Sequence changes in an antibody Fv directed at Rpo5

The target was DNA-directed RNA polymerase subunit Rpo5.

Target sequence (residues named without a prefix): MKRFAVQDHELVPEHILLTPEEAQQVLMQYGVEARHLPKIHVTDPVAKEIGAKVGDIIKIKRKSPTAKESIFYRLVID

Starting Fv (heavy chain H: and light chain L:, each numbered sequentially): VH: QITLKESGPTLVKPTQTLTLTCTFSGFSLSSSSWVASWIRQPPGKALEWLALIDSSDYKFNNPSLKSRLTVTKDTSKNQVVLTMTNMDPVDTATYYCARSYDYWYFEYWGQGTLVTVSS VL: DIQMTQSPSSLSTSVGDRVTITCRASQGIFGALAWYQQKPGKAPKLLIYEADILASGVASRFSGSGSGTDFTFTISSLQPEDVATYFCQQYFFAPWTFGQGTKLEIK

The predicted pose of the binder on its target:
């Protein structure tokens, strides 16, 4: 079975590197610590492209098939 | 094609340490970009995620059980191992290993192994 | 921890009926939700991820919807092979948490 990855199309999710202030607001808003976030390695191609460093938080925006926006957060780890 | 199989004891006495092994087939743990998790299900109850390990040896335990859990990998045997200390009858459950592409949802599951904790 | 509350806990209905199961998160999770099917003695099978995307090879009679805190899983026309327990899982923040499940039976 052969299949294009979704990111090979214009449907690639937007990845936004949060400032420290924005990251802290997200953690406070949801009442969580950074370690509770899903992870992404600093060596991941997307993390490299946006200049992320270990300890940064990345916000990911995806558009669902119903045009709803889904938001996810990831903690950059080594 | 990718399959996972749990193995280990089916009966454990209270206070003993449980060691479970997950063996992967159709997929090599020497490769990059995988996450393996342990998940348990007490009879008739909800699933509980326990711990994960990824291809880069990153590890994270459920905070509710953190000091009781150790997860390791042995890429030469294509295995992931869960160790859970100080077992109690409330830990009686079916234990699953699962693999995901990312830290999100679980695409591949083992068949599960029932572990009973009793005197 | 994000609590996932499912309803109903059990449901008995007829082949061909529309089935609706709901899942509520204790806080907003946007669309970070999956639905699983689990048959007796078997491991869970992923049906839906991101609240409304069918996993590969899953029948089109299964669907999901919702965002934020309230989510719905639907079987448009119940088939005999759909007898199982269905449950949701959030993956917005660790620990990943699951609903208690809905047992689906045929009358």
């Amino acid at each position: 079975m052969k299949r294009f990855a979704v990111q090979d199309h214009e449907l690639v999710p937007e990845h936004i590197l949060l400032t420290p202030e924005e990251a802290q607001q997200v953690l406070m808003q949801y009442g969580v610590e950074a370690r509770h976030l899903p992870k992404i390695h600093v060596t991941d191609p997307v993390a490299k492209e946006i200049g992320a460093k270990v300890g940064d938080i990345i916000k990911i925006k995806r558009k669902s098939p119903t045009a709803k926006e889904s938001i996810f957060y990831r903690l950059v780890i080594d | 094609q990718i399959t996972l199989k749990e193995s280990g004891p089916t009966l454990v006495k209270p206070t003993q340490t449980l060691t479970l092994t997950c063996t992967f087939s159709g997929f090599s743990l020497s490769s990059s970009s995988w996450v393996a998790s342990w998940i348990r299900q007490p009879p008739g109850k909800a699933l509980e995620w326990l711990a994960l390990i990824d291809s880069s040896d990153y590890k994270f335990n459920n905070p509710s059980l953190k000091s009781r859990l150790t997860v390791t990998k042995d890429t030469s045997k294509n295995q992931v191992v869960l160790t859970m200390t100080n077992m109690d009858p409330v830990d009686t459950a079916t234990y699953y290993c699962a693999r995901s592409y990312d830290y999100w949802y679980f695409e591949y599951w083992g068949q599960g192994t029932l572990v009973t904790v009793s005197s | 921890d994000i609590q996932m509350t499912q309803s109903p806990s059990s449901l008995s209905t007829s082949v061909g009926d529309r089935v609706t199961i709901t899942c509520r998160a204790s806080q907003g999770i946007f669309g970070a939700l999956a639905w699983y099917q689990q048959k007796p003695g078997k491991a869970p099978k992923l049906l839906i991820y991101e609240a409304d995307i069918l996993a590969s090879g899953v029948a089109s009679r299964f669907s999901g919807s919702g965002s934020g805190t309230d989510f719905t899983f639907t079987i448009s026309s119940l088939q005999p092979e759909d007898v199982a327990t269905y449950f949701c899982q959030q993956y917005f923040f660790a620990p990943w948490t699951f609903g208690q499940g809905t047992k689906l039976e045929i009358k």

All structures and binding effects described here were computed, and none was measured.

The first mutant carried H:Ser33→Tyr, in CDR-H1, and was expected to be a weaker binder than the starting design. The serine had made no consistent contact with the target. The mutant could not be placed reliably on Rpo5, so the contacts did not explain the loss.

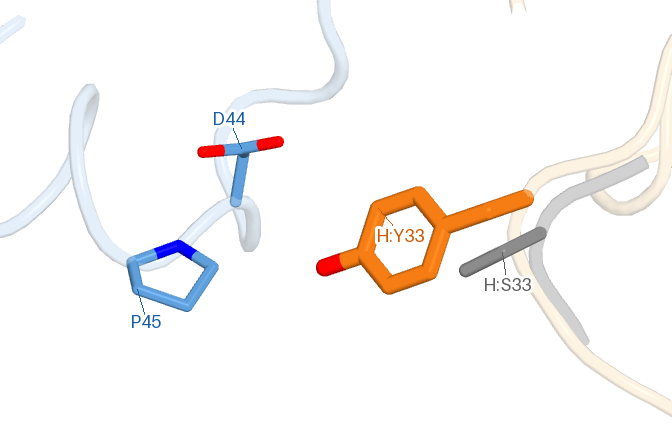
H:Ser33→Tyr overlaid on the earlier pose near Asp44 and Pro45, with the old side chain in gray, the new one in orange and target residues in blue. In every panel, a dashed line is a polar contact in that particular model; only those that persist from model to model count as bonds in the text.

L:Phe93→Ser, in CDR-L3 of the starting design, was expected to hurt greatly. The phenyl ring had rested against Tyr30, Val32 and Leu37, and the mutant had no well-defined binding mode. A small polar serine probably could not cover this hydrophobic patch.

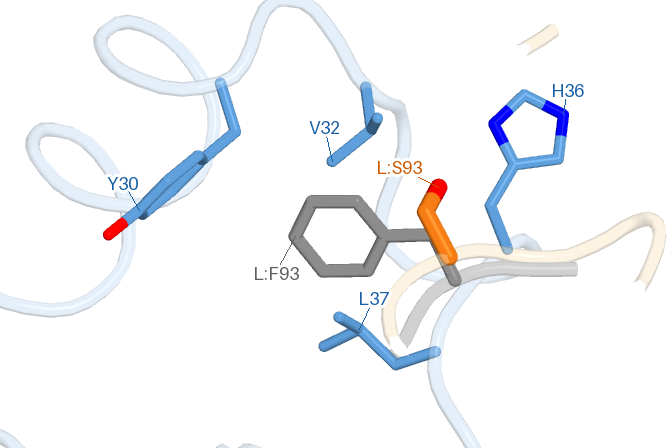
L:Phe93→Ser overlaid on the earlier pose, with Tyr30, Val32, His36 and Leu37.

With H:Phe60→Tyr, in CDR-H2, the Fv was expected to be a weaker binder than the start. The phenylalanine had lain against Arg35. The added hydroxyl may have been awkward to accommodate there, although the mutant complex was too uncertain to show how.

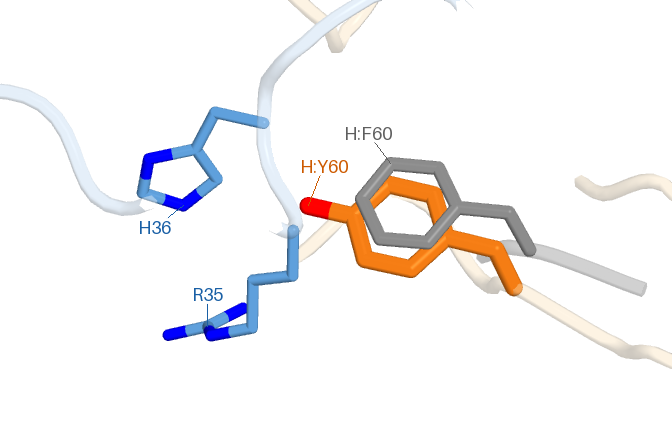
H:Phe60→Tyr beside Arg35 and His36.

The CDR-L1 pair L:Phe30→Asp and L:Gly31→Asp was expected to hurt the starting design severely. L:Phe30 had leaned on Ile71, while L:Gly31 had only grazed Ser70 and Phe72. No dependable complex emerged. Trading a hydrophobic contact for adjacent negative charges was a plausible cost, but the two changes could not be separated.

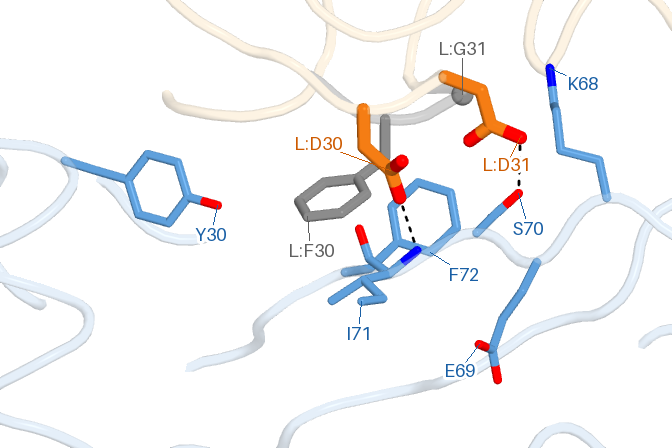
L:Phe30→Asp and L:Gly31→Asp, with Tyr30 and the target segment from Lys68 to Phe72.

The H:Asp54→Pro mutant, altered in CDR-H2, was expected to be a much weaker binder than the start. The aspartate had formed a hydrogen bond with His41, and the mutant's placement was unresolved. A proline side chain cannot make that bond, and its rigid ring may also have distorted the loop.

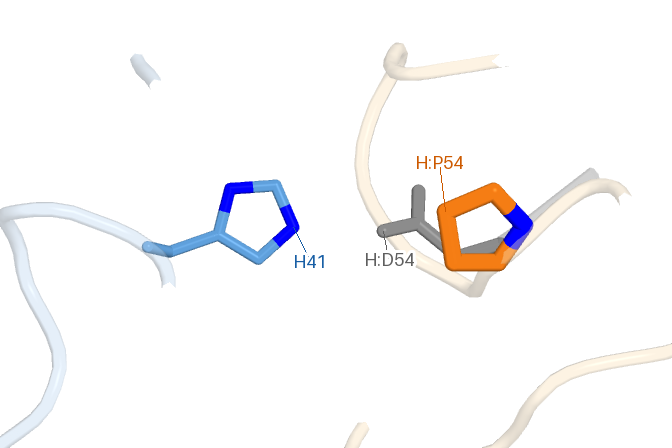
H:Asp54→Pro overlaid on the earlier pose next to His41.

Combining L:Phe30→Leu with L:Phe93→Ser was expected to hurt greatly, leaving the starting design as the current lead. Both rings had met hydrophobic surface, the first at Ile71 and the second at Tyr30, Val32 and Leu37. The new contacts could not be assigned. Because the serine alone had already caused a large predicted loss, little could be learned about the leucine.

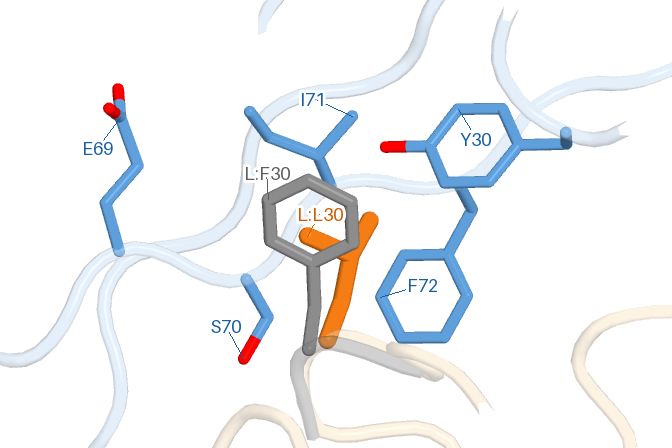
L:Phe30→Leu overlaid on the earlier pose, with Tyr30, Glu69, Ser70, Ile71 and Phe72.

A mutant joining H:Ser33→Tyr to the CDR-H2 change H:Ser56→Lys was expected to be a stronger binder, and it became the current lead. H:Ser56 had only brushed His41, whereas the longer lysine lay along it and hydrogen-bonded to Thr43. H:Tyr33 made slight contact with His41, where the serine had made none. The gain came despite H:Lys66 now lying near the like-charged Arg35. Since the tyrosine alone had been unfavorable, the lysine was the likely source of the benefit, by itself or through the pairing.

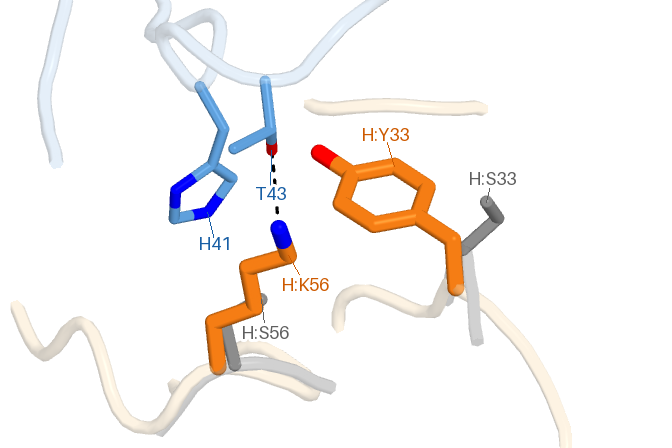
H:Ser56→Lys and H:Ser33→Tyr, with His41 and Thr43.

Adding H:Phe60→Tyr and L:Gly31→Asp to the current lead was expected to hurt. The glycine had scarcely reached Ser70, but the aspartate sat against Lys68 and Ser70, forming a salt bridge and a hydrogen bond, respectively. L:Asp52 also paired with Lys68, and H:Lys66 no longer lay near Arg35. However, the close fit of H:Phe60 against Arg35 and His36 dwindled to a light touch with tyrosine, and packing was lost between L:Glu50 and Phe72 and between L:Ile53 and Pro65. These losses apparently outweighed the polar gains, consistent with the earlier result for H:Tyr60 alone.

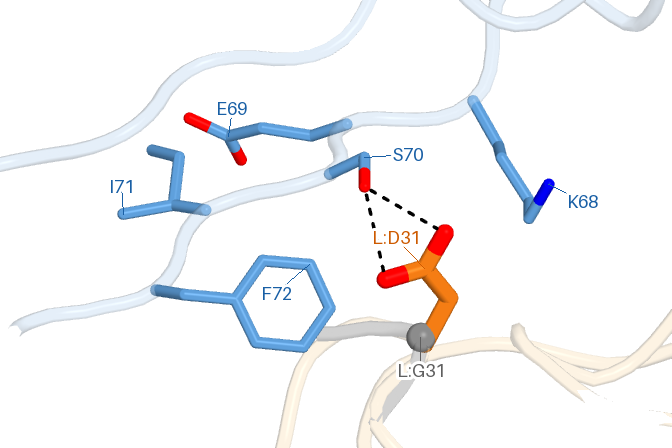
L:Gly31→Asp beside the target segment from Lys68 to Phe72.

H:Tyr58→Phe, in CDR-H2, together with L:Phe30→Gly was expected to give a far weaker binder than the current lead. The tyrosine had covered Lys39 and Ile77, and L:Phe30 had covered Ile71. The mutant found no reliable orientation. The missing hydroxyl, the missing light-chain ring or a more flexible CDR-L1 could each have contributed.

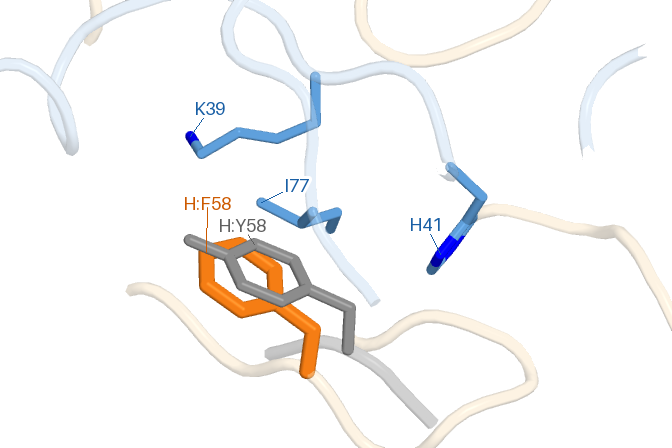
H:Tyr58→Phe, with Lys39, His41 and Ile77.

On its own, H:Phe60→Val was expected to hurt the current lead badly. The ring's contacts with Arg35 and His36 gave way to a marginal contact with Lys39. A flat aromatic face suits arginine and histidine side chains, and the short, branched valine presumably could not reach them.

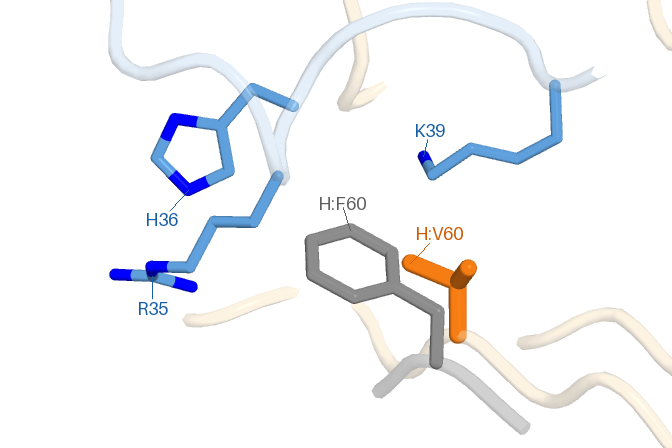
H:Phe60→Val, with Arg35, His36 and Lys39.

L:Phe30→Asn was expected to help and was carried into the current lead. In place of the ring's packing against Ile71, the amide hydrogen-bonded to that residue's backbone. L:Gln27 also gained a hydrogen bond to the backbone of Tyr30. The target strand thus seemed to offer a polar partner that could more than repay the lost hydrophobic contact.

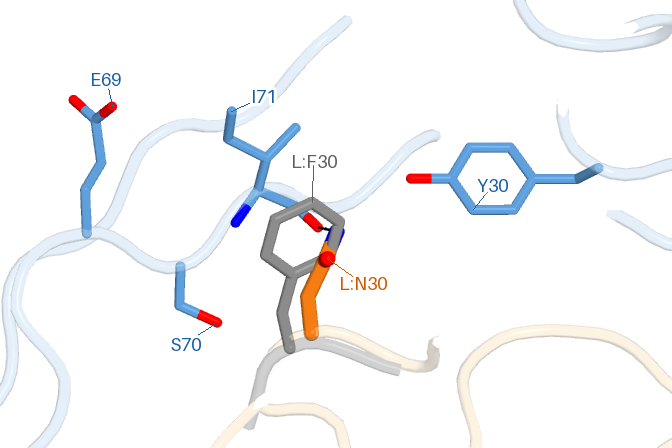
L:Phe30→Asn, with Tyr30, Glu69, Ser70 and Ile71.

The H:Lys56→Trp mutant was expected to be a much weaker binder than this lead. Both side chains rested on His41. Elsewhere, H:Tyr103 gained a hydrogen bond to His41, and the backbone of L:Gly31 lost its bond to Ser70. These modest shifts did not explain so large a drop, although the lysine's charge or flexibility may have mattered.

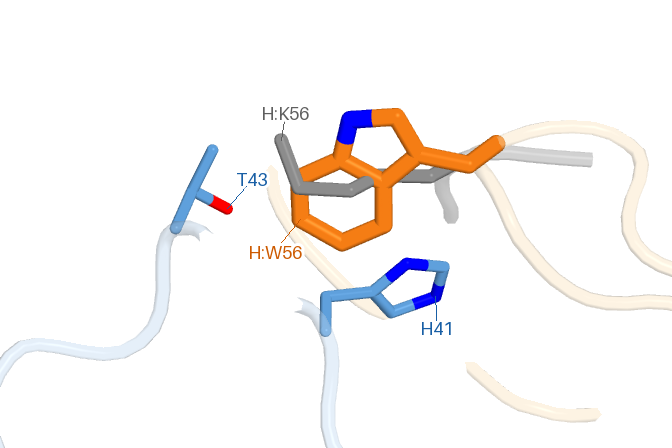
H:Lys56→Trp near His41 and Thr43.

Together, H:Tyr58→Val and the CDR-H3 change H:Trp104→Ser were expected to hurt greatly. In the current lead, the tyrosine lay against Lys39 and Ile77, and the tryptophan against Pro38, Ile60 and Arg74. The mutant could not be positioned with confidence, probably because much aromatic surface had been removed at once. Neither change was tested alone.

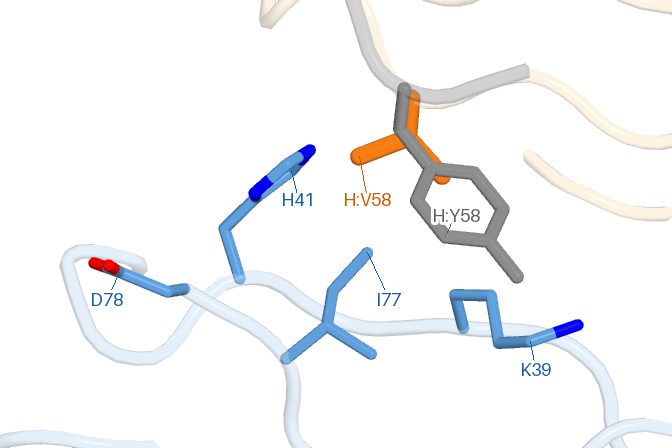
H:Tyr58→Val overlaid on the earlier pose, with Lys39, His41, Ile77 and Asp78.

With L:Ala94→Leu, in CDR-L3, the Fv was expected to be a stronger binder, and it became the current lead. Like alanine, leucine packed against His36 and shared a backbone-to-backbone hydrogen bond with it, while H:Trp104 lost its packing with Pro38. The larger side chain may have filled the space beside His36 better, but no new contact accounted for the gain.

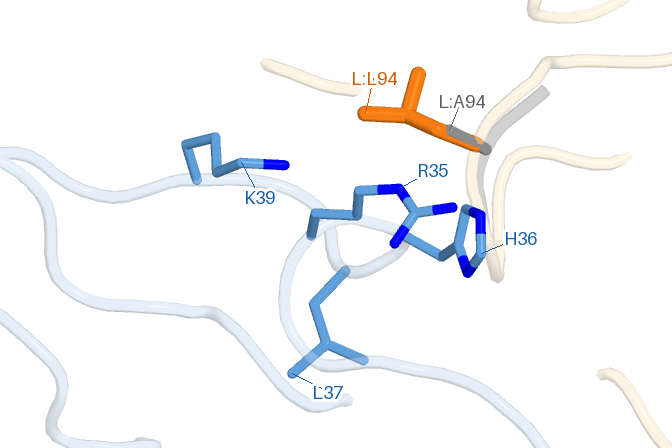
L:Ala94→Leu, with Arg35, His36, Leu37 and Lys39.

L:Asn30→Trp was expected to help, and this change was also kept. The asparagine's bond to the Ile71 backbone was replaced by packing along Glu69, Ser70 and Ile71 and a hydrogen bond to Tyr30. An indole offers both a broad surface and a hydrogen-bond donor, and so may have combined the merits of phenylalanine and asparagine. This apparently outweighed the packing lost between H:Tyr101 and Ala5, L:Glu50 and Arg62, and L:Phe92 and Phe72.

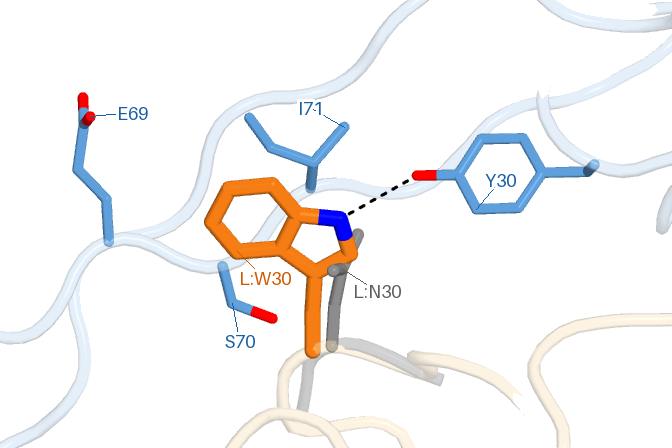
L:Asn30→Trp, with Tyr30, Glu69, Ser70 and Ile71.

The mutant bearing H:Tyr103→Trp, in CDR-H3, and L:Trp30→Leu was expected to be a weaker binder than the current lead. H:Trp103 retained the tyrosine's contacts with Pro38 and Lys39. The leucine kept only Ile71, giving up Glu69, Ser70 and the bond to Tyr30, and the L:Gly31 backbone lost its bond to Ser70. The contacts pointed to the leucine, although its effect was not isolated.

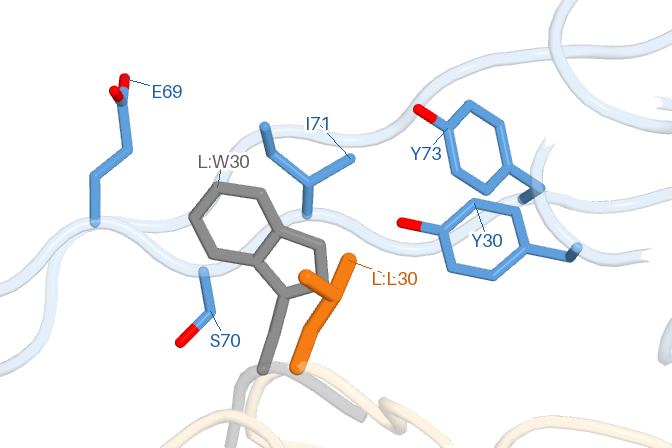
L:Trp30→Leu, with Tyr30, Glu69, Ser70, Ile71 and Tyr73.

H:Tyr33→Gly was expected to leave binding about the same, and the current lead was retained. The tyrosine had only skimmed Asp44 and Pro45, and glycine made no lasting contact. Elsewhere, H:Tyr58 gained a hydrogen bond to Lys39, H:Trp104 settled against Arg74, and L:Glu50 against Arg62. The ring therefore seemed dispensable in this background.

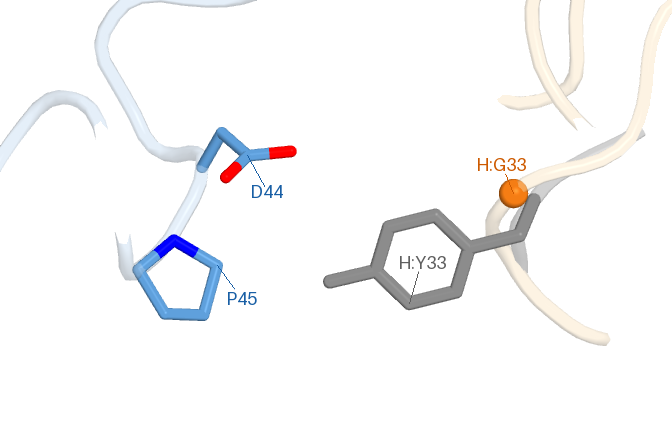
H:Tyr33→Gly near Asp44 and Pro45.

The best design overall carried H:Ser33→Tyr, H:Ser56→Lys, L:Phe30→Trp and L:Ala94→Leu. It was expected to be a far stronger binder than the start, and its interface was predicted with confidence.

Final sequence: VH: QITLKESGPTLVKPTQTLTLTCTFSGFSLSSSYWVASWIRQPPGKALEWLALIDSKDYKFNNPSLKSRLTVTKDTSKNQVVLTMTNMDPVDTATYYCARSYDYWYFEYWGQGTLVTVSS VL: DIQMTQSPSSLSTSVGDRVTITCRASQGIWGALAWYQQKPGKAPKLLIYEADILASGVASRFSGSGSGTDFTFTISSLQPEDVATYFCQQYFFLPWTFGQGTKLEIK

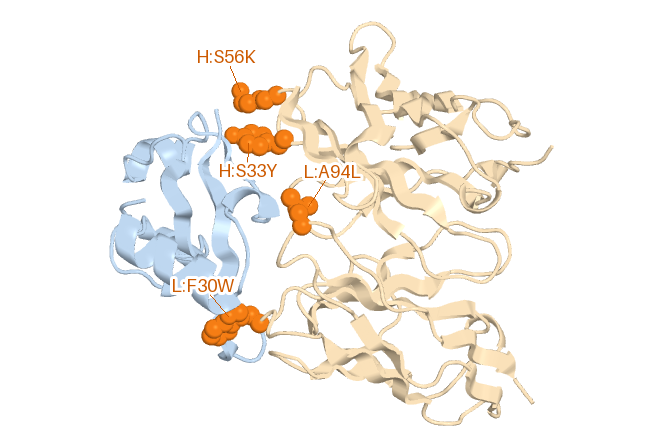
The whole final complex, with the target in pale blue, the binder in pale orange and the side chains that differ from the start as orange spheres.

Taken together, the predictions favored a largely aromatic surface held by well-placed polar contacts. In the light chain, they favored L:Phe93 on the patch formed by Tyr30, Val32 and Leu37, and leucine over alanine at L:94, beside His36. At L:30 they preferred a neutral side chain able to hydrogen-bond, above all tryptophan, which also spanned Glu69 to Ile71. In the heavy chain, they favored H:Asp54 and the long, flexible H:Lys56 at His41, and an unsubstituted phenyl ring at H:60 against Arg35. Support for H:Tyr58, on Lys39 and Ile77, and for H:Trp104 came only from paired changes, and H:33 appeared to need no side chain.

The final interface also included H:Tyr103 and L:Trp96 on Pro38, L:Tyr91 on Phe72, L:Phe92 on Tyr30 and Tyr73, and salt bridges from H:Asp102 to Arg74 and from L:Glu50 to Arg62, none of which was probed individually. The predictions argued against serine at L:93, proline at H:54, tryptophan at H:56, and valine or tyrosine at H:60. More generally, they disfavored shrinking a well-packed aromatic residue unless its replacement made a contact of its own.